User: The target is a DUF6453 family protein from Enterobacteriaceae, possibly a single domain of it.

Target sequence: MQHRRGYCIYKARVTVGTSGWVTPTIAGFDRSKYLICCKWNSPYTLDYDGNRLLFLNDGSSTEDQPMSGTVDVVIFAGGVSPVAANPGFNIYNAARQCTFSTARRPFVYLGVNFVPSTTAQTVPGGGYVPVGRFGLRVPSFGGGRIYHYHYGLVMQNGTLRVGRGVYVGWADRQLANAGVTPISLPVIPDMYV

Starting minibinder: MFKAFLEKYIDKLKDMDDDELLDLVIQLYAEWLQDEDYRKNMEQFIEDVRKILKNSGLELEVV

In silico complex, binder last:
């Protein structure tokens, strides 16, 4: 099987309640291999643990403070051929296999990226971003315990930054992997609506 | 004829394999969906795709 592209297998506007939103089971696909991309507008942190989306408030308490919000979700997966469109445009290889279709839109990278940061960045295009965990936040609460939280993403008014996600645990010392993971992530164009 | 971003690839098309050419079509499709003037000109989009695929093993079907 040739090197394969990711295709959109799920698109919805969902409500992420205070218990979170569990990614759907889609026949023929492994949930652990989904690429979850989201677009939203909220002051709260969107955290994704590989199973569910959860919004969190960055408060003064050590306990997690779940919040509710609306998210546009697009899930990409590899290992599938596109379904041929009618009407539409299709492209076939020499073996007459459909390799492109306007009926199942592909993952697209147009060279737009962001690097997660505590400073809000304007992100062109109003597109979708991969969600997940981008390091560990260590807020200052005082006392002898060092509390660690995942970093998730805050998307608000066309900007992106990291924010306080789900609680990890406390220790006597800051964990060695604390801080923002400085990886470059794609911004996926808004072509899935 | 080509959208501006495709002009840098015109001389490279003959050296690209089918997967690379397909990636280029996918990028063009994203541009077509996002550009209101281009979106109105389906014949130009089809012509651009056919030009990309001219010497490839890939076949465009419009239905």

Advisor: All structures and outcomes here are computed predictions, with nothing measured in a lab.

User: Trial 1 makes the substitutions E59A and E61M in the starting binder, our first reference. What happens?

Advisor: The pair underperforms in silico and is dropped. Both positions lie on the binder's strand and keep their backbone hydrogen bonds. However, A59 loses the salt bridge to target R96, and M61 loses glutamate's side-chain hydrogen bonds to target N90 and Y92, along with its packing on Y92. Those losses may outweigh a new hydrogen bond from binder Y29 to target R105.

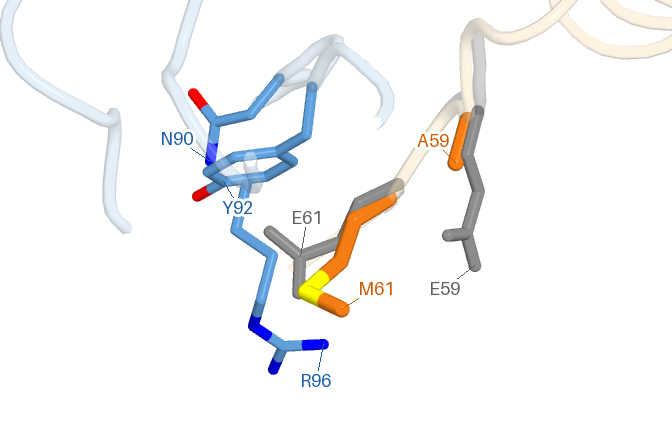
E59A and E61M near target N90, Y92 and R96, with old side chains gray, new ones orange and target residues blue. In every panel, a dashed line is a polar contact in that particular model; the description keeps to bonds found in a majority of the models.

User: What about D23N and A30L in trial 2?

Advisor: This variant underperforms the reference in silico. In helix 2, binder D23 pairs with target R5, while A30 sits against target V108, L110 and M191. The variant cannot be placed reliably, so lost charge pairing and crowding by leucine are only possible explanations.

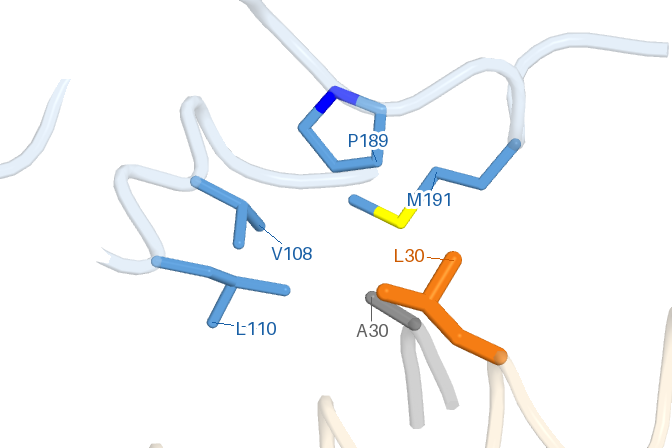
A30L beside target V108, L110, P189 and M191.

User: Trial 3 combines L58N, E59V and L60Y. How does it fare?

Advisor: In silico, it underperforms. In the binder's loop, N58 still touches target I91 but leaves N93. On the strand, V59 gives up the salt bridge to target R96, while Y60 gains packing against target F89. Binder D19 also loses its salt bridge to target R5, so the cost may be spread across the interface.

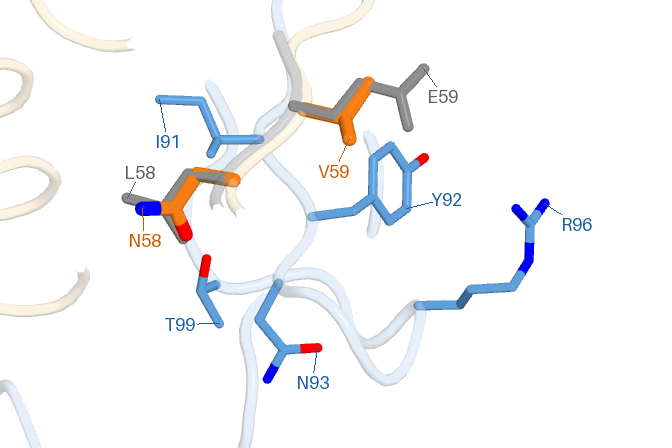
L58N and E59V with target I91, Y92, N93, R96 and T99.

User: And L22I with Q27I, in trial 4?

Advisor: Together they outperform in silico, giving a new reference. Both are in helix 2. I22 keeps leucine's contacts with target R5, I91 and T99 and adds F100, while I27 rests on target L110, which glutamine only grazes. Binder V25 also reaches target F100, though A30 leaves L110. Fuller coverage of this hydrophobic surface probably helps, but neither substitution is tested alone.

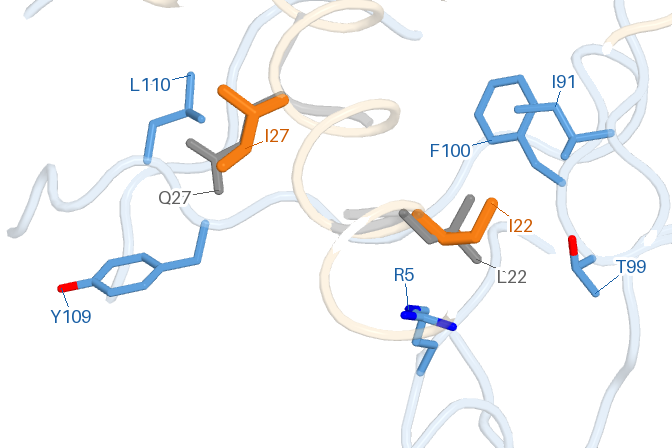
L22I and Q27I with target R5, I91, T99, F100 and L110.

User: Trial 5 brings I22S, V25L, E31A and E61M. What is the result?

Advisor: It underperforms by a wide margin in silico. In the reference, binder I22 and V25 both cover target I91 and F100, E61 hydrogen-bonds to target N90 and Y92, and E31 only brushes target L110. No dependable arrangement emerges for the variant. Serine may strip away hydrophobic packing, and methionine cannot reproduce glutamate's bonds, but the causes are inseparable.

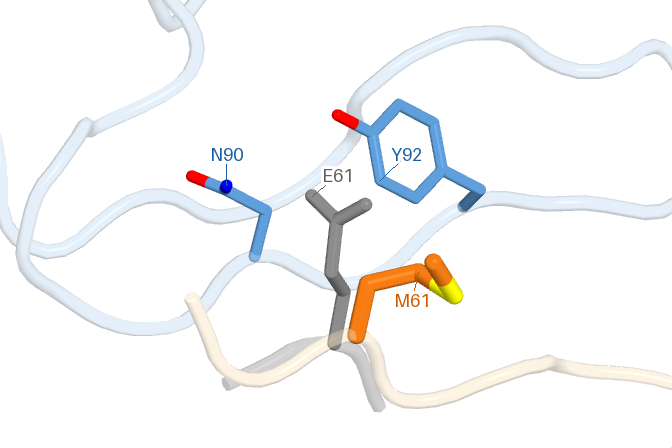
E61M beside target N90 and Y92.

User: How do I26V and V63Y do in trial 6?

Advisor: They underperform in silico. The smaller V26 still meets target F100 and P106. At the binder's end, Y63 keeps the backbone bond to target G88 but trades valine's packing along N86, P87 and G88 for contact with N90. Binder E61 loses its side-chain hydrogen bonds to target N90 and Y92 and pairs with R96, suggesting that the bulky ring disturbs the strand's fit.

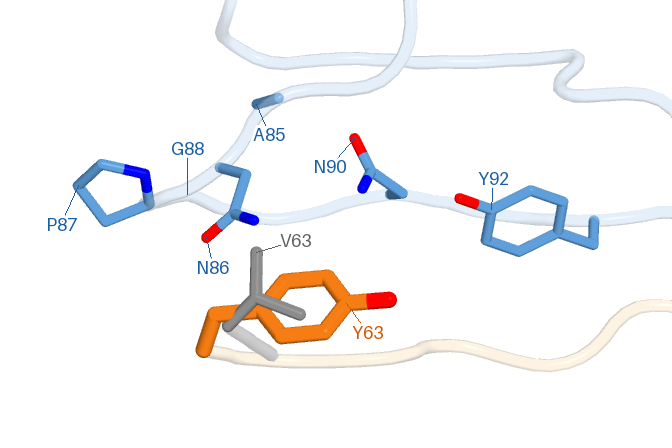
V63Y with target N86, P87, G88, N90 and Y92.

User: Trial 7 tries I27Q and M42P. What follows?

Advisor: The reference outperforms this variant in silico. Q27 all but loses isoleucine's contact with target L110, and P42 in helix 4 no longer holds against target F89 as methionine does. Proline may also distort the helix, since it lacks a backbone hydrogen-bond donor.

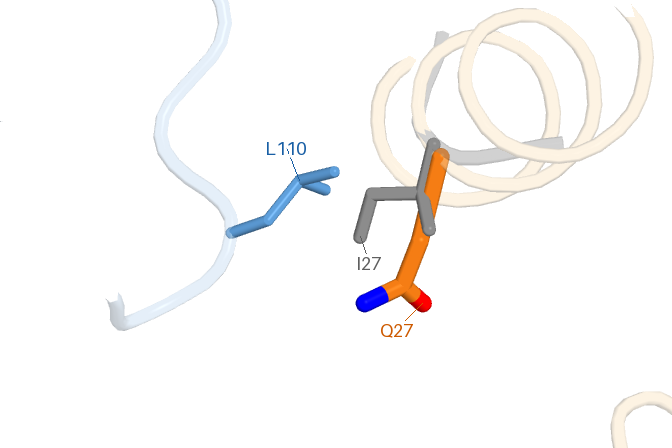
I27Q next to target L110.

User: What do L58Y and E61F do in trial 8?

Advisor: They underperform heavily in silico. Y58 adds target Y92 and T99 to leucine's contacts with I91 and N93. F61 keeps its backbone bond and its packing on target Y92, but cannot make glutamate's side-chain hydrogen bonds. Binder E59 also parts from target R96, and I22 from target T99. Extra aromatic contact apparently fails to compensate.

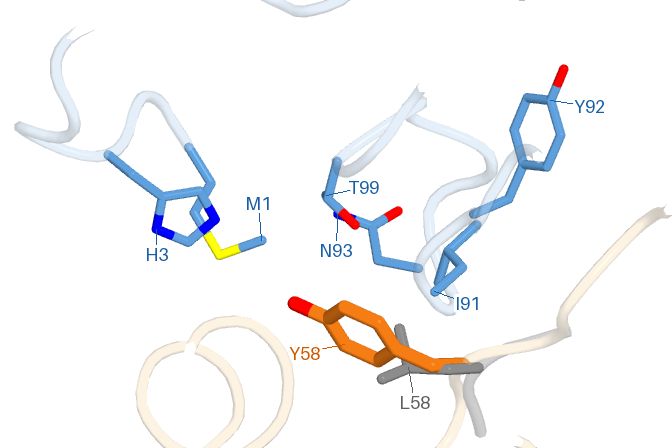
L58Y among target I91, Y92, N93 and T99.

User: Trial 9 pairs I26T with L33M. How does that compare?

Advisor: It underperforms in silico. In helix 2, T26 keeps target P106 and touches V108 but loses F100. M33 makes no lasting contact, whereas leucine lies against target R105 and M191. A polar threonine plausibly suits this greasy patch poorly, though both substitutions could contribute.

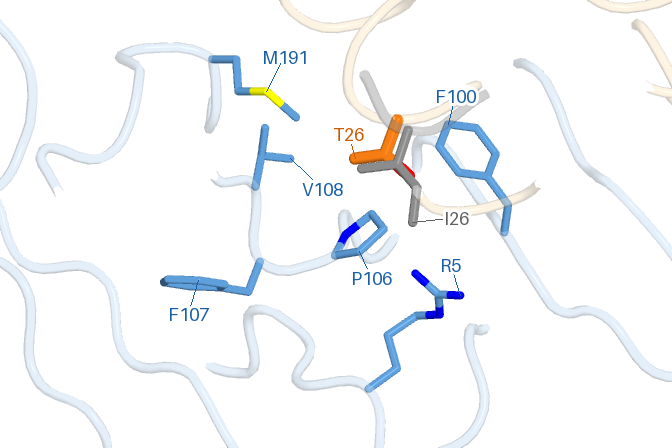
I26T with target F100, P106 and V108.

User: And trial 10, with V25A and A30G?

Advisor: This pair greatly underperforms in silico. Binder V25 ordinarily touches target I91 and F100, and A30 touches target V108 and M191. The variant's placement is too uncertain to read new contacts. Trimming both side chains probably removes packing, and glycine may loosen helix 2.

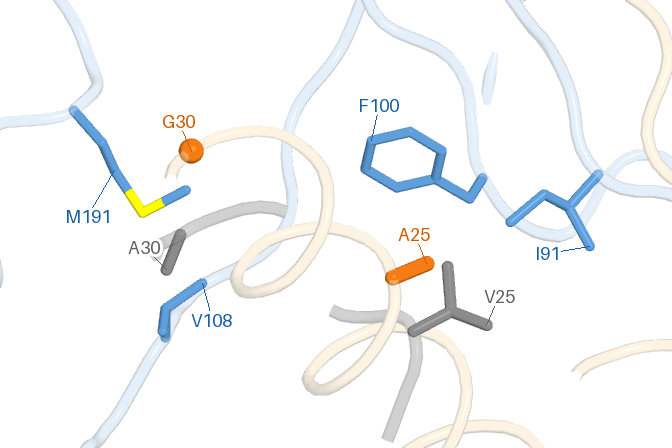
V25A and A30G with target I91, F100, V108 and M191.

User: What comes of D19L and F45V in trial 11?

Advisor: In silico, the variant underperforms severely. In the reference, D19 holds target R5 through a salt bridge and a backbone hydrogen bond, and F45 in helix 4 leans on target F89. Losing a charge and an aromatic ring could weaken both areas, but there is no trustworthy model of the new complex to confirm it.

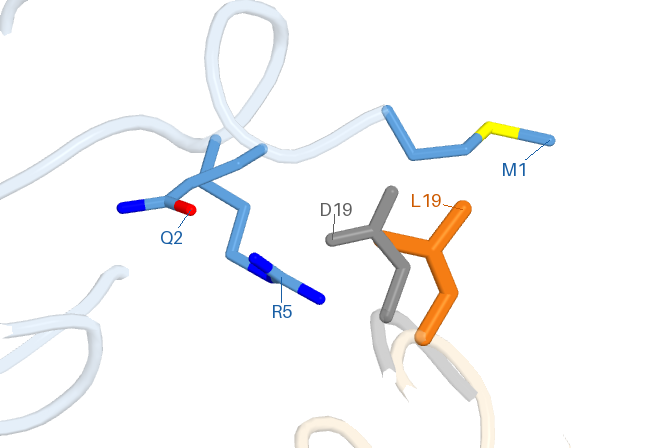
D19L near target M1, Q2 and R5, with the variant overlaid on the reference's pose.

User: Trial 12 introduces I22M and E59I. How does it go?

Advisor: The design underperforms in silico. M22 retains target R5, I91 and F100 but loses T99, while I59 keeps its backbone bond without the salt bridge to target R96. Binder V25 and W32 also come away from target F100 and F89, respectively, which suggests that helix 2 sits less snugly.

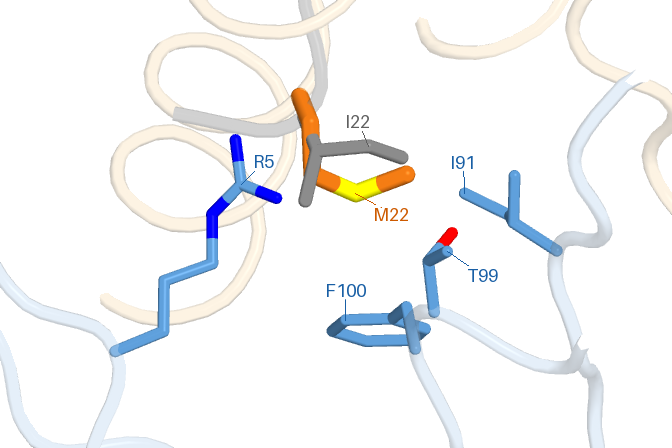
I22M among target R5, I91, T99 and F100.

User: What about L33M and G57S in trial 13?

Advisor: This combination outperforms in silico and becomes the reference. M33 keeps target M191 but leaves R105, against which binder Y29 now packs, and binder A30 loses target V108. In the loop, S57 only skims target Y92, N93 and A94, as glycine does. These contacts do not explain the gain, and L33M also appears in the unsuccessful trial 9.

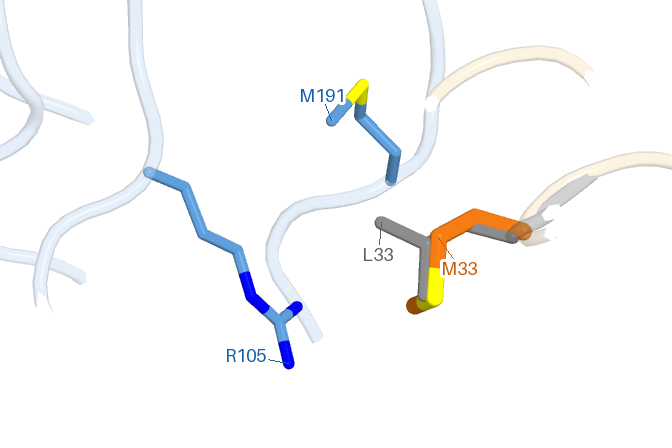
L33M beside target R105 and M191.

User: Trial 14 makes A30G, M42T and E59K. What is predicted?

Advisor: The trio outperforms the reference in silico, and all are carried forward. G30 largely gives up alanine's contact with target M191, T42 still meets target F89, and K59 keeps the backbone bond to target Y92. Binder E31 takes over target L110 from I27. E59 already lacks its salt bridge in the outgoing reference, which may make the charge reversal affordable. The source of the gain is unclear, but A30G, also part of trial 10, is tolerated here, with V25 intact.

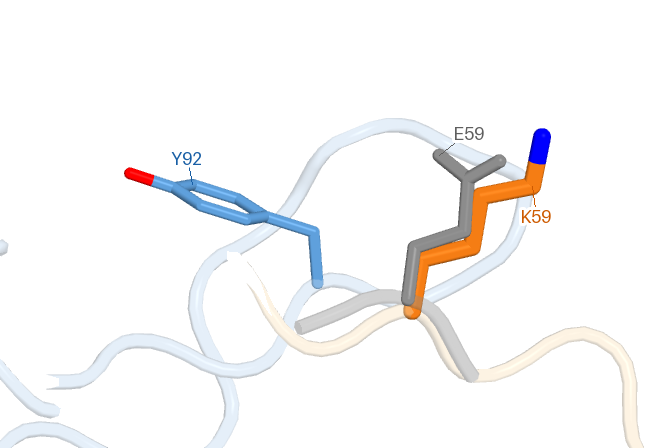
E59K next to target Y92.

User: How does trial 15 turn out, with I26L, E31K and E61G?

Advisor: It underperforms sharply in silico. L26 still contacts target F100 and P106, but K31 nearly loses target L110. G61 keeps the backbone bond to target N90 while forfeiting glutamate's packing on Y92, and binder I22 leaves target T99. Thinner packing and a more flexible strand are plausible causes.

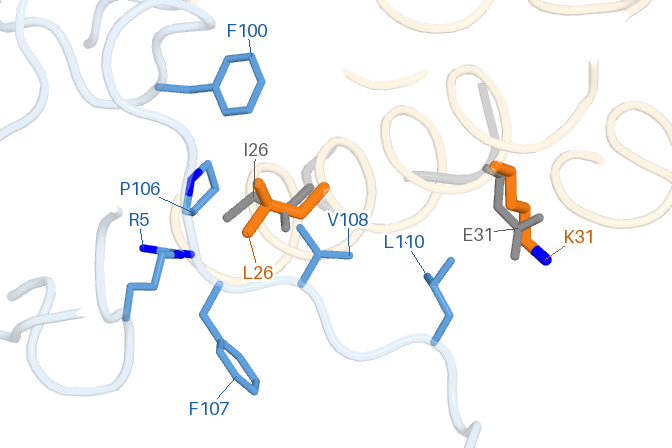
I26L and E31K with target F100, P106, V108 and L110.

User: Trial 16 combines D17S, E31Y, K40A and I46V. What is the effect?

Advisor: In silico, this set outperforms the reference and replaces it. Y31 lies against target L110, offering a broader nonpolar face than glutamate, and V46 preserves isoleucine's contact with target F89. Binder Q34 gains a hydrogen bond to the backbone of target D190. Positions 17, in a loop, and 40, in helix 3, have no stable target contact before or after. The ring and the new bond may help, though no substitution is isolated.

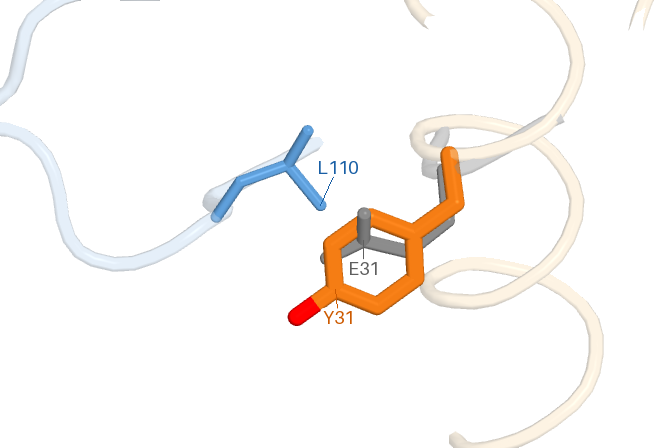
E31Y beside target L110.

User: And I22L, R50D and K59E in trial 17?

Advisor: The variant roughly matches the reference in silico, so the reference stays. L22 keeps target R5 and T99 but loses I91, E59 preserves the backbone bond to target Y92, and position 50 in helix 4 remains without a steady partner. Binder V25 and Y31 lose their packing on target F100 and L110, respectively. The contacts leave unexplained why this costs so little.

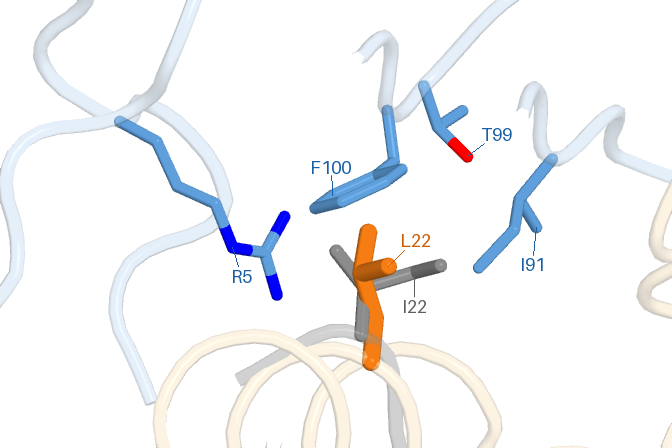
I22L with target R5, I91, T99 and F100.

User: Which design is best overall?

Advisor: The design from trial 16, which far outperforms the start in silico and has a confidently predicted interface. It carries D17S, L22I, Q27I, A30G, E31Y, L33M, K40A, M42T, I46V, G57S and E59K.

Final sequence: MFKAFLEKYIDKLKDMSDDELIDLVIILYGYWMQDEDYRANTEQFVEDVRKILKNSSLKLEVV

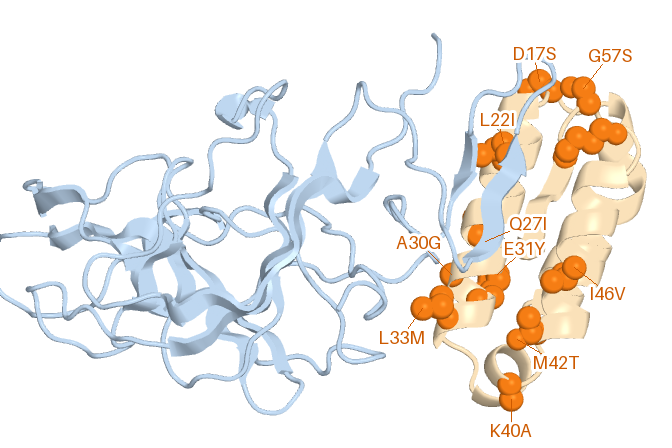
The whole final complex, with the target pale blue, the binder pale orange and side chains that differ from the start as orange spheres.

User: What does this target want from a binder?

Advisor: The predictions favor a hydrophobic helical face flanked by polar anchors, although grouped substitutions make each position's preference an inference. On helix 2, they favor acidic D19 and D23 beside target R5, and aliphatic side chains at 22, 25 and 26 over target I91, F100 and P106. Binder Y29 and M33 cover target M191, Y31 meets target L110, and Q34 bonds to the backbone of target D190. Target F89 is surrounded by binder W32, T42, F45, V46 and V62, with smaller side chains accepted at 42 and 46.

Along the strand, the predictions favor backbone pairing from binder 59, 61 and 63 to target Y92, N90 and G88. Position 59 accepts either charge, while glutamate appears to suit 61 and compact valine 63. Every variant replacing E61 underperforms in silico. The predictions also argue against polar residues at 22 or 26, proline at 42, leucine at 30, shrinking V25 or F45, and removing the acids that face target R5.